Client: The target is a carboxymuconolactone decarboxylase-like domain-containing protein: MPRQTAPRALTSVAPKLVELTDDVLFGDVWERTELSPRDRSLVTVTALAALYRTEQLGFHLELALANGLTKEELGEALTHLAFYAGWPSAMTAVAQLKSIAEEPEGPNS

The starting antibody Fv, numbered sequentially along each chain, is: VH: QVQLVQSGAEVKKPGASVKVSCKASGYTFTGFFINWVRQAPRQGLEWMGMIYHRNDFTRYAQKFKDRVTMTRDTSTSTVYMELSSLRSEDTAVYYCARTEPSEEEYITEYWGQGTLVTVSS VL: DIVMTQTPLSLSVTPGQPASISCRSSESVKFNSYNNRLYWYLHKPGQPPQLLIYLVSNLYSGVPDRFSGSGSGTDFTLKISRVEAEDVGVYYCMQLMHLRSTFGGGTKVEIK

Computed backbone of the complex, before any changes:
Amino acid sequence: MPRQTAPRALTSVAPKLVELTDDVLFGDVWERTELSPRDRSLVTVTALAALYRTEQLGFHLELALANGLTKEELGEALTHLAFYAGWPSAMTAVAQLKSIAEEPEGPNS
Amino acid sequence: QVQLVQSGAEVKKPGASVKVSCKASGYTFTGFFINWVRQAPRQGLEWMGMIYHRNDFTRYAQKFKDRVTMTRDTSTSTVYMELSSLRSEDTAVYYCARTEPSEEEYITEYWGQGTLVTVSS
Amino acid sequence: DIVMTQTPLSLSVTPGQPASISCRSSESVKFNSYNNRLYWYLHKPGQPPQLLIYLVSNLYSGVPDRFSGSGSGTDFTLKISRVEAEDVGVYYCMQLMHLRSTFGGGTKVEIK
Repeated sequence: MPRQTAPRALTSVAPKLVELTDDVLFGDVWERTELSPRDRSLVTVTALAALYRTEQLGFHLELALANGLTKEELGEALTHLAFYAGWPSAMTAVAQLKSIAEEPEGPNS
Repeated sequence: QVQLVQSGAEVKKPGASVKVSCKASGYTFTGFFINWVRQAPRQGLEWMGMIYHRNDFTRYAQKFKDRVTMTRDTSTSTVYMELSSLRSEDTAVYYCARTEPSEEEYITEYWGQGTLVTVSS
Repeated sequence: DIVMTQTPLSLSVTPGQPASISCRSSESVKFNSYNNRLYWYLHKPGQPPQLLIYLVSNLYSGVPDRFSGSGSGTDFTLKISRVEAEDVGVYYCMQLMHLRSTFGGGTKVEIK
């Protein structure tokens, strides 16, 4: 049964990396019960924000919300992170969180 | 092999509600979104919302947010879409569709067979 | 919600001739520096929609290479280099920004 978590577009260039992402990272590590999917999302978002990996951060913010982290919890985590990983990285991550987590509200919605 | 099987056709009166089911079978049922998409006669496809199968996370299109509720039953691998305050404009074929949250690539490849809901006075 | 506008509304094409379908979004669907969350579907009568292209230009498994996609930001194009009888149906673009999706209005492709 194929897992569909790695970018399929990368298969032509790095098929082994795609396979490891699907089978080991998401198929094994993410399914281990010592940490919940919620907690794993918090670790992942924090690491990506701290290392300024904004290209991958958006997907993991989306997954974090799906795994049960709230906008408020993620905002607090990023606020906390600012003191350890730097203000610009945290602010960039907060901007991505805002665009993903908030509903578009307006008179013409 | 992943399959999405929907409940049968329904006929409803204006003002009523309808609840359509979508049962997933085959490979894994966890870690994906189920979307609901409808098509009214002579109209295009219209996204209504999605639910993450593993929990209560939902997103609804603004047009439907006050009338649609999506729920899940993991014990039966089934997702439900309930649309309330039905109008004749809600006559449509309703599809469920499974999105795999692939890293950066959210791909929706598996669709149910469709459920006709007819709303007539 | 992001509005997706397709043109034309319909095409009548001689078999073997090319077809081109445009999709324009009311907001950018660029997700990061290299991906736009833009997809193309074909909806044939009596069948569920089928995925043709994901992330602008990537052919889904089993889709013939006569289909191609291009574009970025707000303007996207689906091309069929040689239309065949099996390509008849309604084509939709779809975006998936911020865990929300919308479809274009559709483009009906017919054989002359």

Consultant: Every structure and outcome here is predicted, and none is measured.

Client: Is VH Asn55→Leu/Glu109→Arg with VL Phe31→Tyr/Asn32→Phe worse at binding than the starting design?

Consultant: Yes, it is predicted to be far worse, and it cannot be placed reliably. Originally, VH Asn55 and VL Asn32 hydrogen-bond to target backbone, VL Phe31 rests against target Gly58 and Glu62, and VH Glu109 pairs with target Arg8. Reversing that last charge plausibly hurts, but no mutation is isolated.

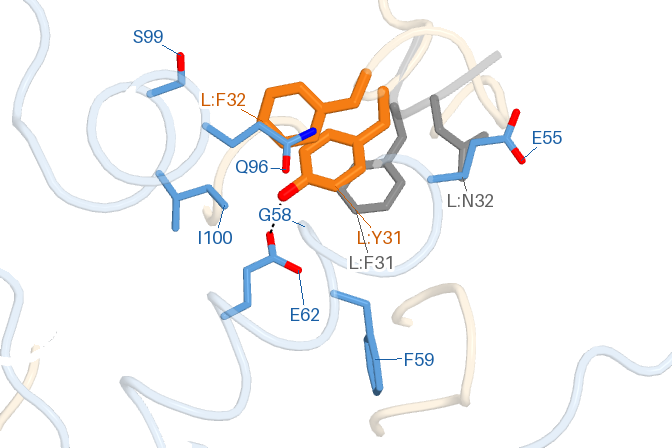
VL Phe31→Tyr/Asn32→Phe near target Glu55, Gly58 and Glu62, with old side chains gray, new ones orange and target residues blue. In every panel, a dashed line is a polar contact in that particular model; the text counts only contacts that most of the models share.

Client: How does VH Tyr52→Leu with VL Ser33→Tyr/Arg37→Lys/Arg100→Lys look for binding?

Consultant: Poor; predicted binding deteriorates. The lysines preserve salt bridges to target Glu62 and Glu103, but VL Tyr33 lacks serine's side-chain hydrogen bond to target Glu55. The pose shifts, and VH Arg54 loses its bridge to target Glu31.

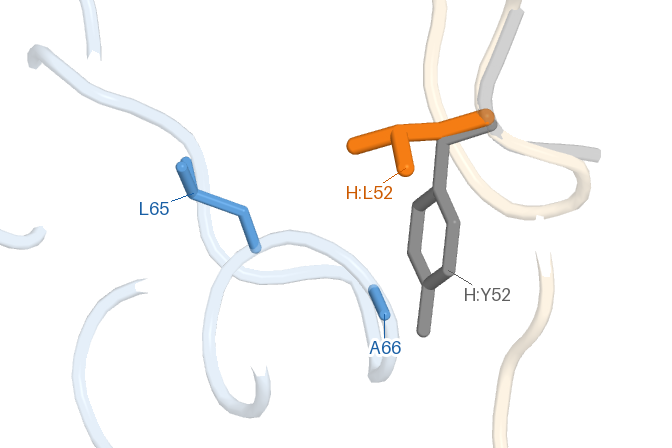
VH Tyr52→Leu beside target Leu65 and Ala66, with the old binder overlaid on the new pose.

Client: Say whether VH Phe32→Tyr/Asn55→Ser raises binding.

Consultant: It does in the prediction, making this the current lead. The smaller serine keeps CDR-H2's hydrogen bond to the backbone of target Ala66, while VH Arg59 gains one to that of target Ile100. VH position 32 has no steady contact either way, and neither mutation can take sole credit.

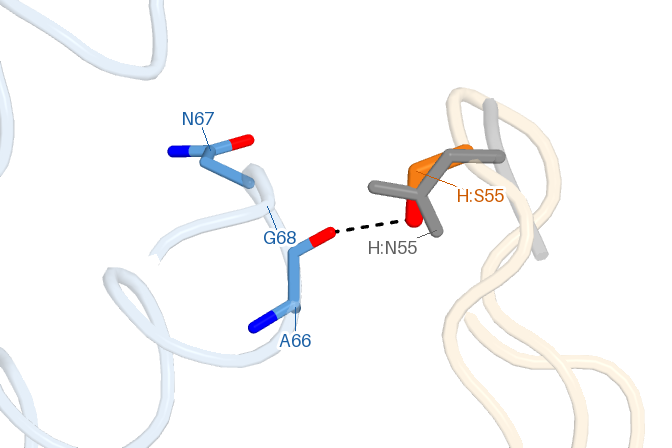
VH Asn55→Ser beside target Ala66, Asn67 and Gly68.

Client: Is VH Arg59→Tyr/Tyr106→Met with VL Tyr60→Asp/Leu99→Tyr an improvement or a regression over the current lead?

Consultant: A predicted regression. VH Met106 still lies against target Phe59 and Glu62 but has no hydroxyl to hydrogen-bond with the latter. VH Tyr59 trades the Ile100 bond for one to target Glu103, and the pose moves. New salt bridges from VL Asp60 to target Arg3 and Arg8 apparently cannot compensate.

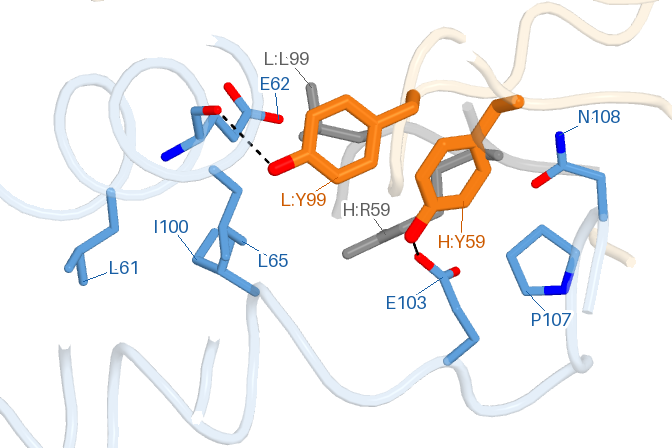
VL Leu99→Tyr and VH Arg59→Tyr near target Glu62, Leu65, Ile100 and Glu103.

Client: Is VH Ser55→Leu/Glu109→Asp with VL Tyr34→Trp/Leu99→Arg predicted to improve on the current lead?

Consultant: No, it is a large step backward, with no trustworthy pose. Leucine's side chain cannot hydrogen-bond to target Ala66, and the shorter aspartate may reach target Arg8 less easily. The replaced VL residues touch target Glu55 and Glu62 in the lead, so they could matter too.

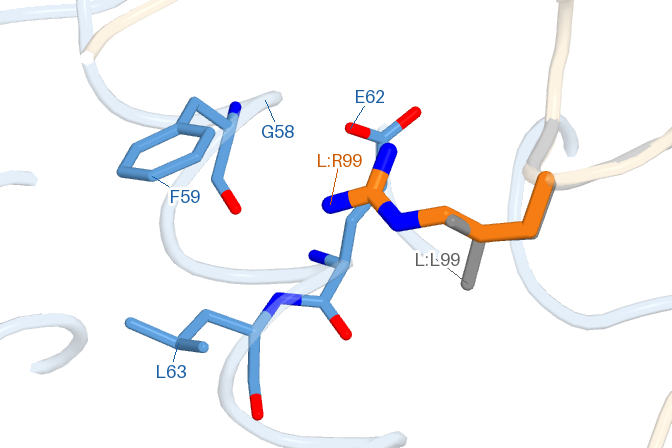
VL Leu99→Arg near target Phe59 and Glu62, with the variant overlaid on the earlier pose.

Client: Is VH Glu100→Leu/Pro101→Leu worse at binding than the current lead?

Consultant: No, it is predicted to be equivalent. In CDR-H3, Leu100 gains contact with target Gln4, while Leu101, like the proline, only grazes target Phe59. The extra contact brings no clear benefit, so the lead stays.

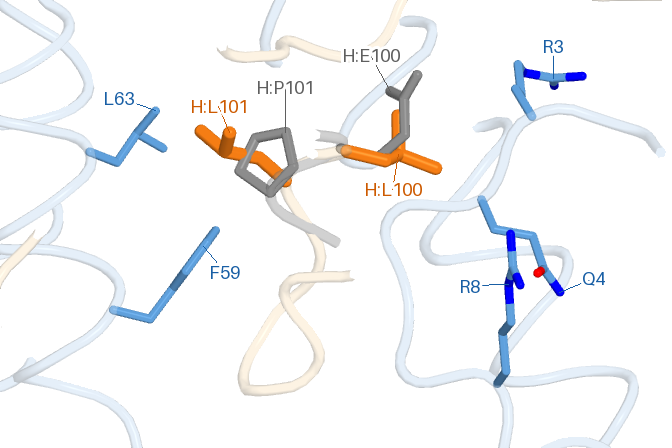
VH Glu100→Leu/Pro101→Leu near target Gln4, Phe59 and Leu63.

Client: How does VH Phe57→Ile/Tyr106→Met/Glu109→Lys with VL Tyr34→Lys look?

Consultant: Very poor; modelled binding falls sharply. VH Ile57 gives up the ring's close fit against target Leu65 and Ala66, VH Met106 drops the hydrogen bond to target Glu62, and VH Lys109 loses the bridge to target Arg8. VL Lys34 scarcely reaches target Glu55. These losses probably add up.

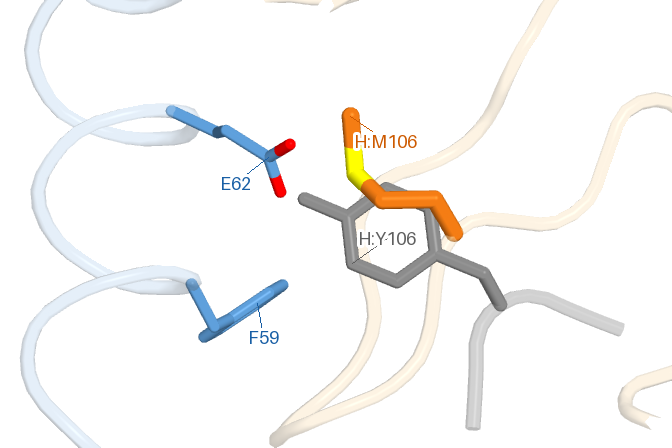
VH Tyr106→Met beside target Phe59 and Glu62.

Client: Say whether VH Tyr27→Arg/Arg54→Lys/Arg59→Tyr with VL Asn32→Pro raises binding.

Consultant: It doesn't; it greatly lowers predicted binding and leaves the pose uncertain. In the lead, these VH positions engage target Met1, Glu31 and Ile100, respectively. Disturbing them, or constraining CDR-L1 with proline, could be responsible.

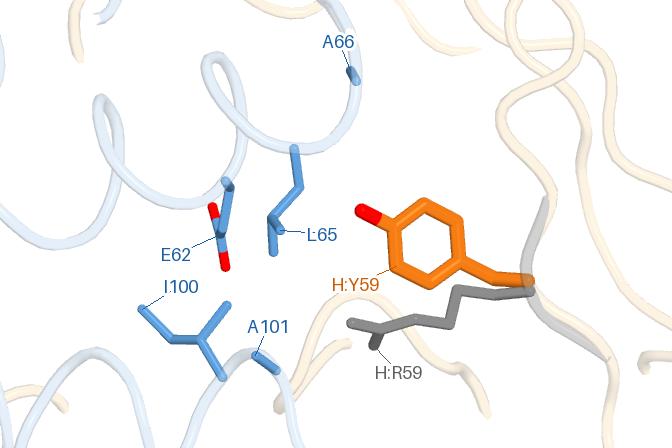
VH Arg59→Tyr near target Leu65 and Ile100, with the variant overlaid on the earlier pose.

Client: Is VH Phe57→Tyr/Ser102→Gly/Ile107→Asn with VL Tyr34→Arg an improvement or a regression?

Consultant: Neither; it is computed to be on par, and the lead stands. VH Tyr57 keeps an aromatic ring against target Leu65 and Ala66. The other mutations loosen contacts with target Thr5, Arg8 and Glu55, perhaps offset by VH Pro101 settling against target Phe59 and Leu63.

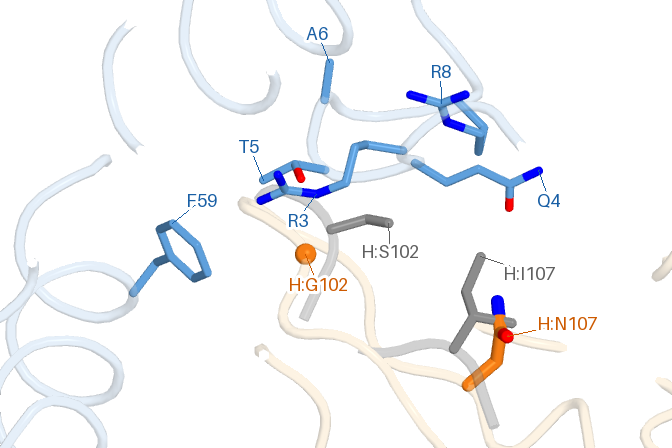
VH Ser102→Gly/Ile107→Asn near target Thr5, Arg8 and Phe59.

Client: Would you tell me whether VH Gly31→Asp/Glu100→Leu/Pro101→Leu with VL Leu59→Arg is predicted to be an improvement?

Consultant: Yes, an improvement, and it becomes the current lead. VH Leu100 meets target Gln4, and VH Leu101 now makes hydrophobic contact with target Phe59. The leucines alone are neutral, so VH Asp31 or VL Arg59 presumably contributes, though neither shows a steady contact at this step.

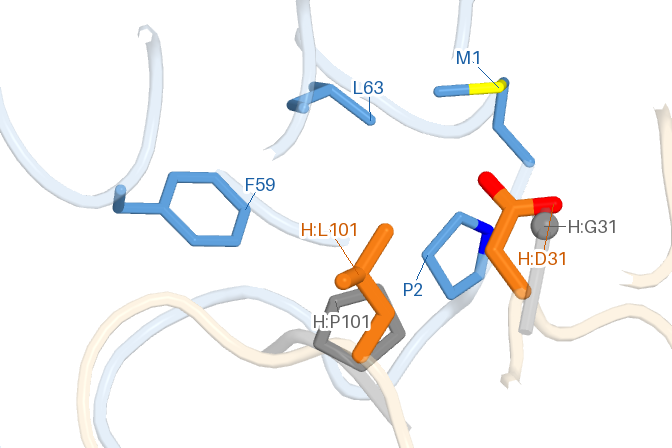
VH Gly31→Asp/Pro101→Leu with target Met1, Pro2, Phe59 and Leu63.

Client: Is VH Phe57→Asp/Ser102→Leu/Glu104→Phe with VL Arg100→Val worse than the current lead?

Consultant: Yes, far worse in the prediction. VH Asp57 leaves target Leu65 and Ala66, a nonpolar patch unlikely to suit a carboxylate. VH Phe104 adds contact with target Phe59, but the binder shifts, and CDR-H2 loses its polar links to target Glu31 and Ala66.

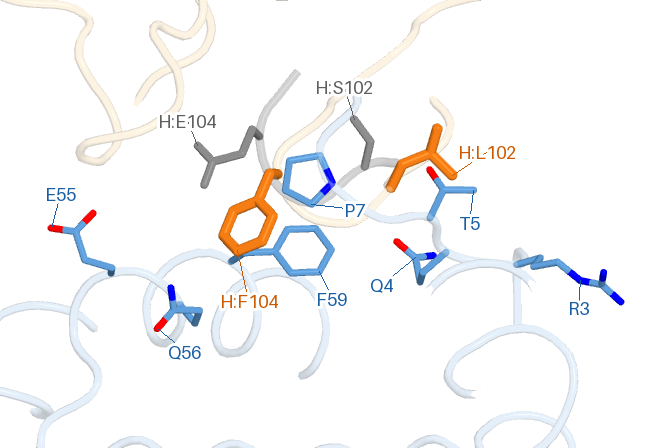
VH Ser102→Leu/Glu104→Phe near target Gln4, Thr5, Pro7 and Phe59.

Client: How does VH Ile107→Leu with VL Lys30→Arg/Asn36→Tyr/Leu96→Phe look for binding?

Consultant: Promising: predicted binding improves, and this is now the current lead. None of these positions steadily touches the target before or after. VL Leu99 gains contact with target Leu65, while VH Arg59 loses its bond to target Ile100. The contacts don't explain the gain; an effect on loop shape is possible.

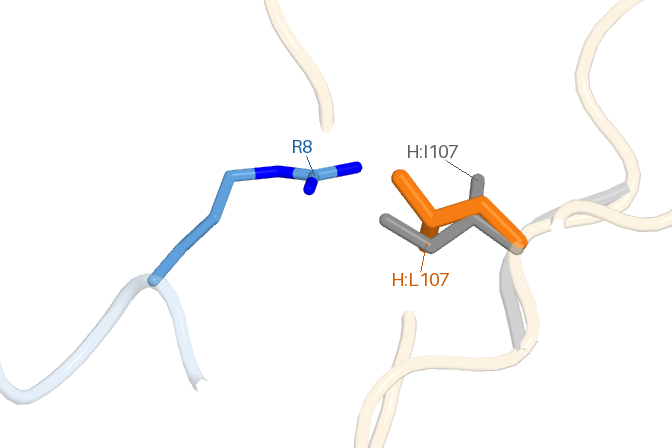
VH Ile107→Leu near target Arg8.

Client: Say whether VH Phe57→Leu with VL Arg100→Tyr raises binding.

Consultant: It doesn't; it lowers predicted binding. VH Leu57 still meets target Leu65 and Ala66, and VL Tyr100 still meets target Pro104. However, VH Phe33 and VL Leu99 lose their hold on that Leu65–Ala66 patch, suggesting a looser fit that either mutation could cause.

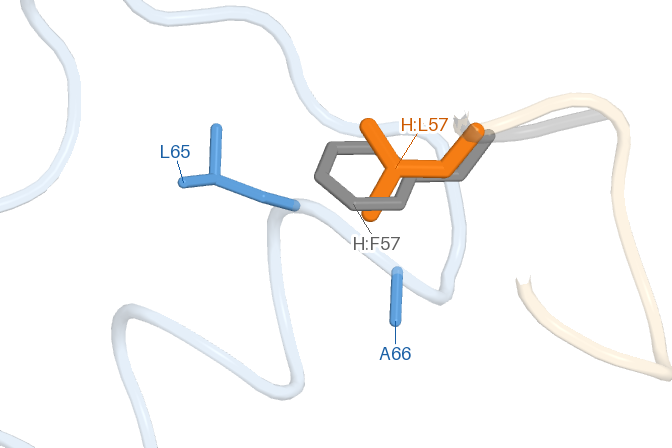
VH Phe57→Leu beside target Leu65 and Ala66.

Client: Is VH Tyr52→Met with VL Phe31→Glu an improvement or a regression?

Consultant: A large predicted regression, with a displaced pose. VH Met52 retains contact with target Ala66. At VL position 31, a ring lying against target Gly58 and Phe59 gives way to a negative charge near target Glu62. Repulsion and lost packing are likely causes, although the methionine may contribute.

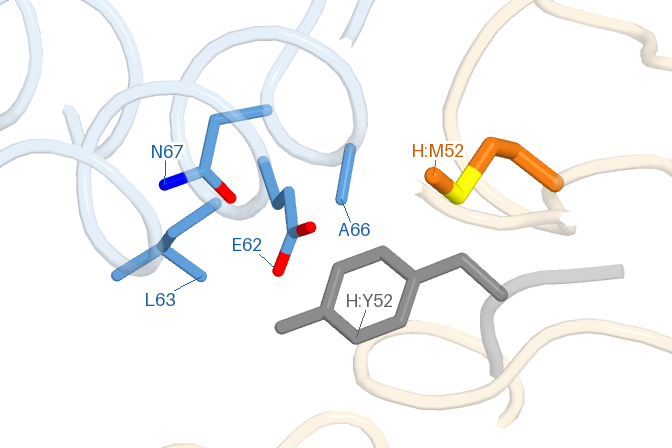
VH Tyr52→Met near target Leu63, Ala66 and Asn67.

Client: Is VH Asp31→Ser/Glu103→Asn/Glu105→Phe with VL Asn32→Ser predicted to improve on the current lead?

Consultant: No, it is a big step backward. VH Asn103 keeps the backbone hydrogen bond with target Thr5, but VH Phe105 loses glutamate's contacts with target Pro7 and Arg8. VH Ser31 lacks the salt bridge to target Arg3 that aspartate makes in the current lead, and VL Ser32 only brushes target Glu55. A weaker grip on the target's N-terminal segment may explain the drop.

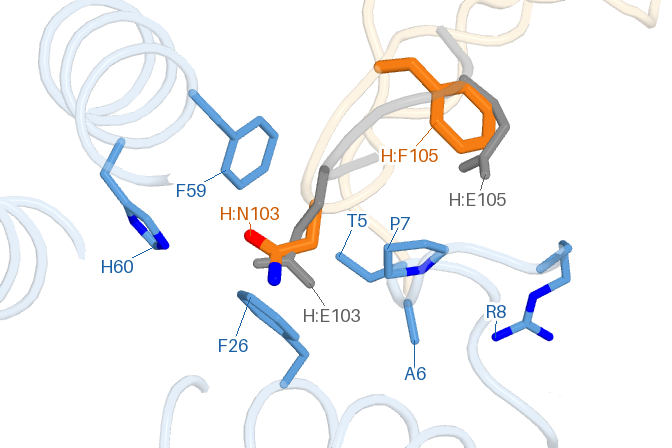
VH Glu103→Asn/Glu105→Phe near target Thr5, Pro7, Arg8 and Phe59.

Client: Which design is best overall?

Consultant: The one carrying VH Gly31→Asp/Phe32→Tyr/Asn55→Ser/Glu100→Leu/Pro101→Leu/Ile107→Leu and VL Lys30→Arg/Asn36→Tyr/Leu59→Arg/Leu96→Phe. It is predicted to bind far better than the start, with a confidently modelled interface: VH: QVQLVQSGAEVKKPGASVKVSCKASGYTFTDYFINWVRQAPRQGLEWMGMIYHRSDFTRYAQKFKDRVTMTRDTSTSTVYMELSSLRSEDTAVYYCARTLLSEEEYLTEYWGQGTLVTVSS VL: DIVMTQTPLSLSVTPGQPASISCRSSESVRFNSYNYRLYWYLHKPGQPPQLLIYLVSNRYSGVPDRFSGSGSGTDFTLKISRVEAEDVGVYYCMQFMHLRSTFGGGTKVEIK

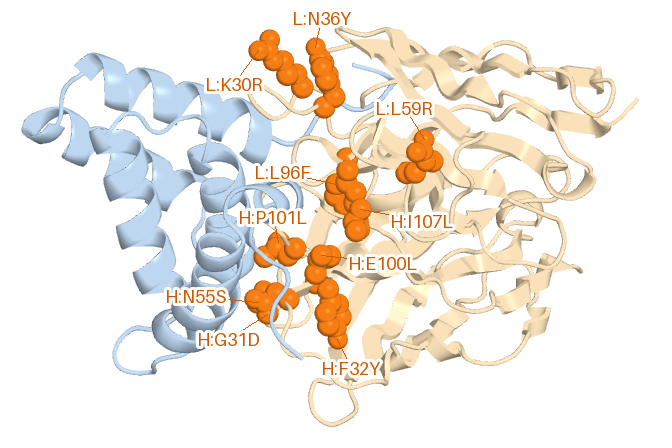
The whole final complex, with the target pale blue, the binder pale orange and side chains differing from the start as orange spheres.

Client: What does this target want from a binder?

Consultant: The predictions favor a CDR-H3 that follows the target's N-terminal segment, with VH Glu103 bonding backbone to backbone with target Thr5 and VH Glu105 engaging target Pro7 and Arg8. Along the target's Gly58–Ala66 stretch, they favor aromatic rings at VH 33, 52 and 57 and VL 31, with leucines at VH 101 and VL 99. Polar partners complete the site: VH Tyr106 and VL Arg37 for target Glu62, VH Arg54 for target Glu31, VL Ser33 for target Glu55, and a small hydrogen-bonding residue at VH 55 for target Ala66.

They disfavor variants with a nonaromatic VH 57, leucine at VH 55, methionine at VH 106, an acid at VL 31, or replacements of VH Glu109 or VL Arg100. Because every step combines mutations, these individual preferences remain inferences.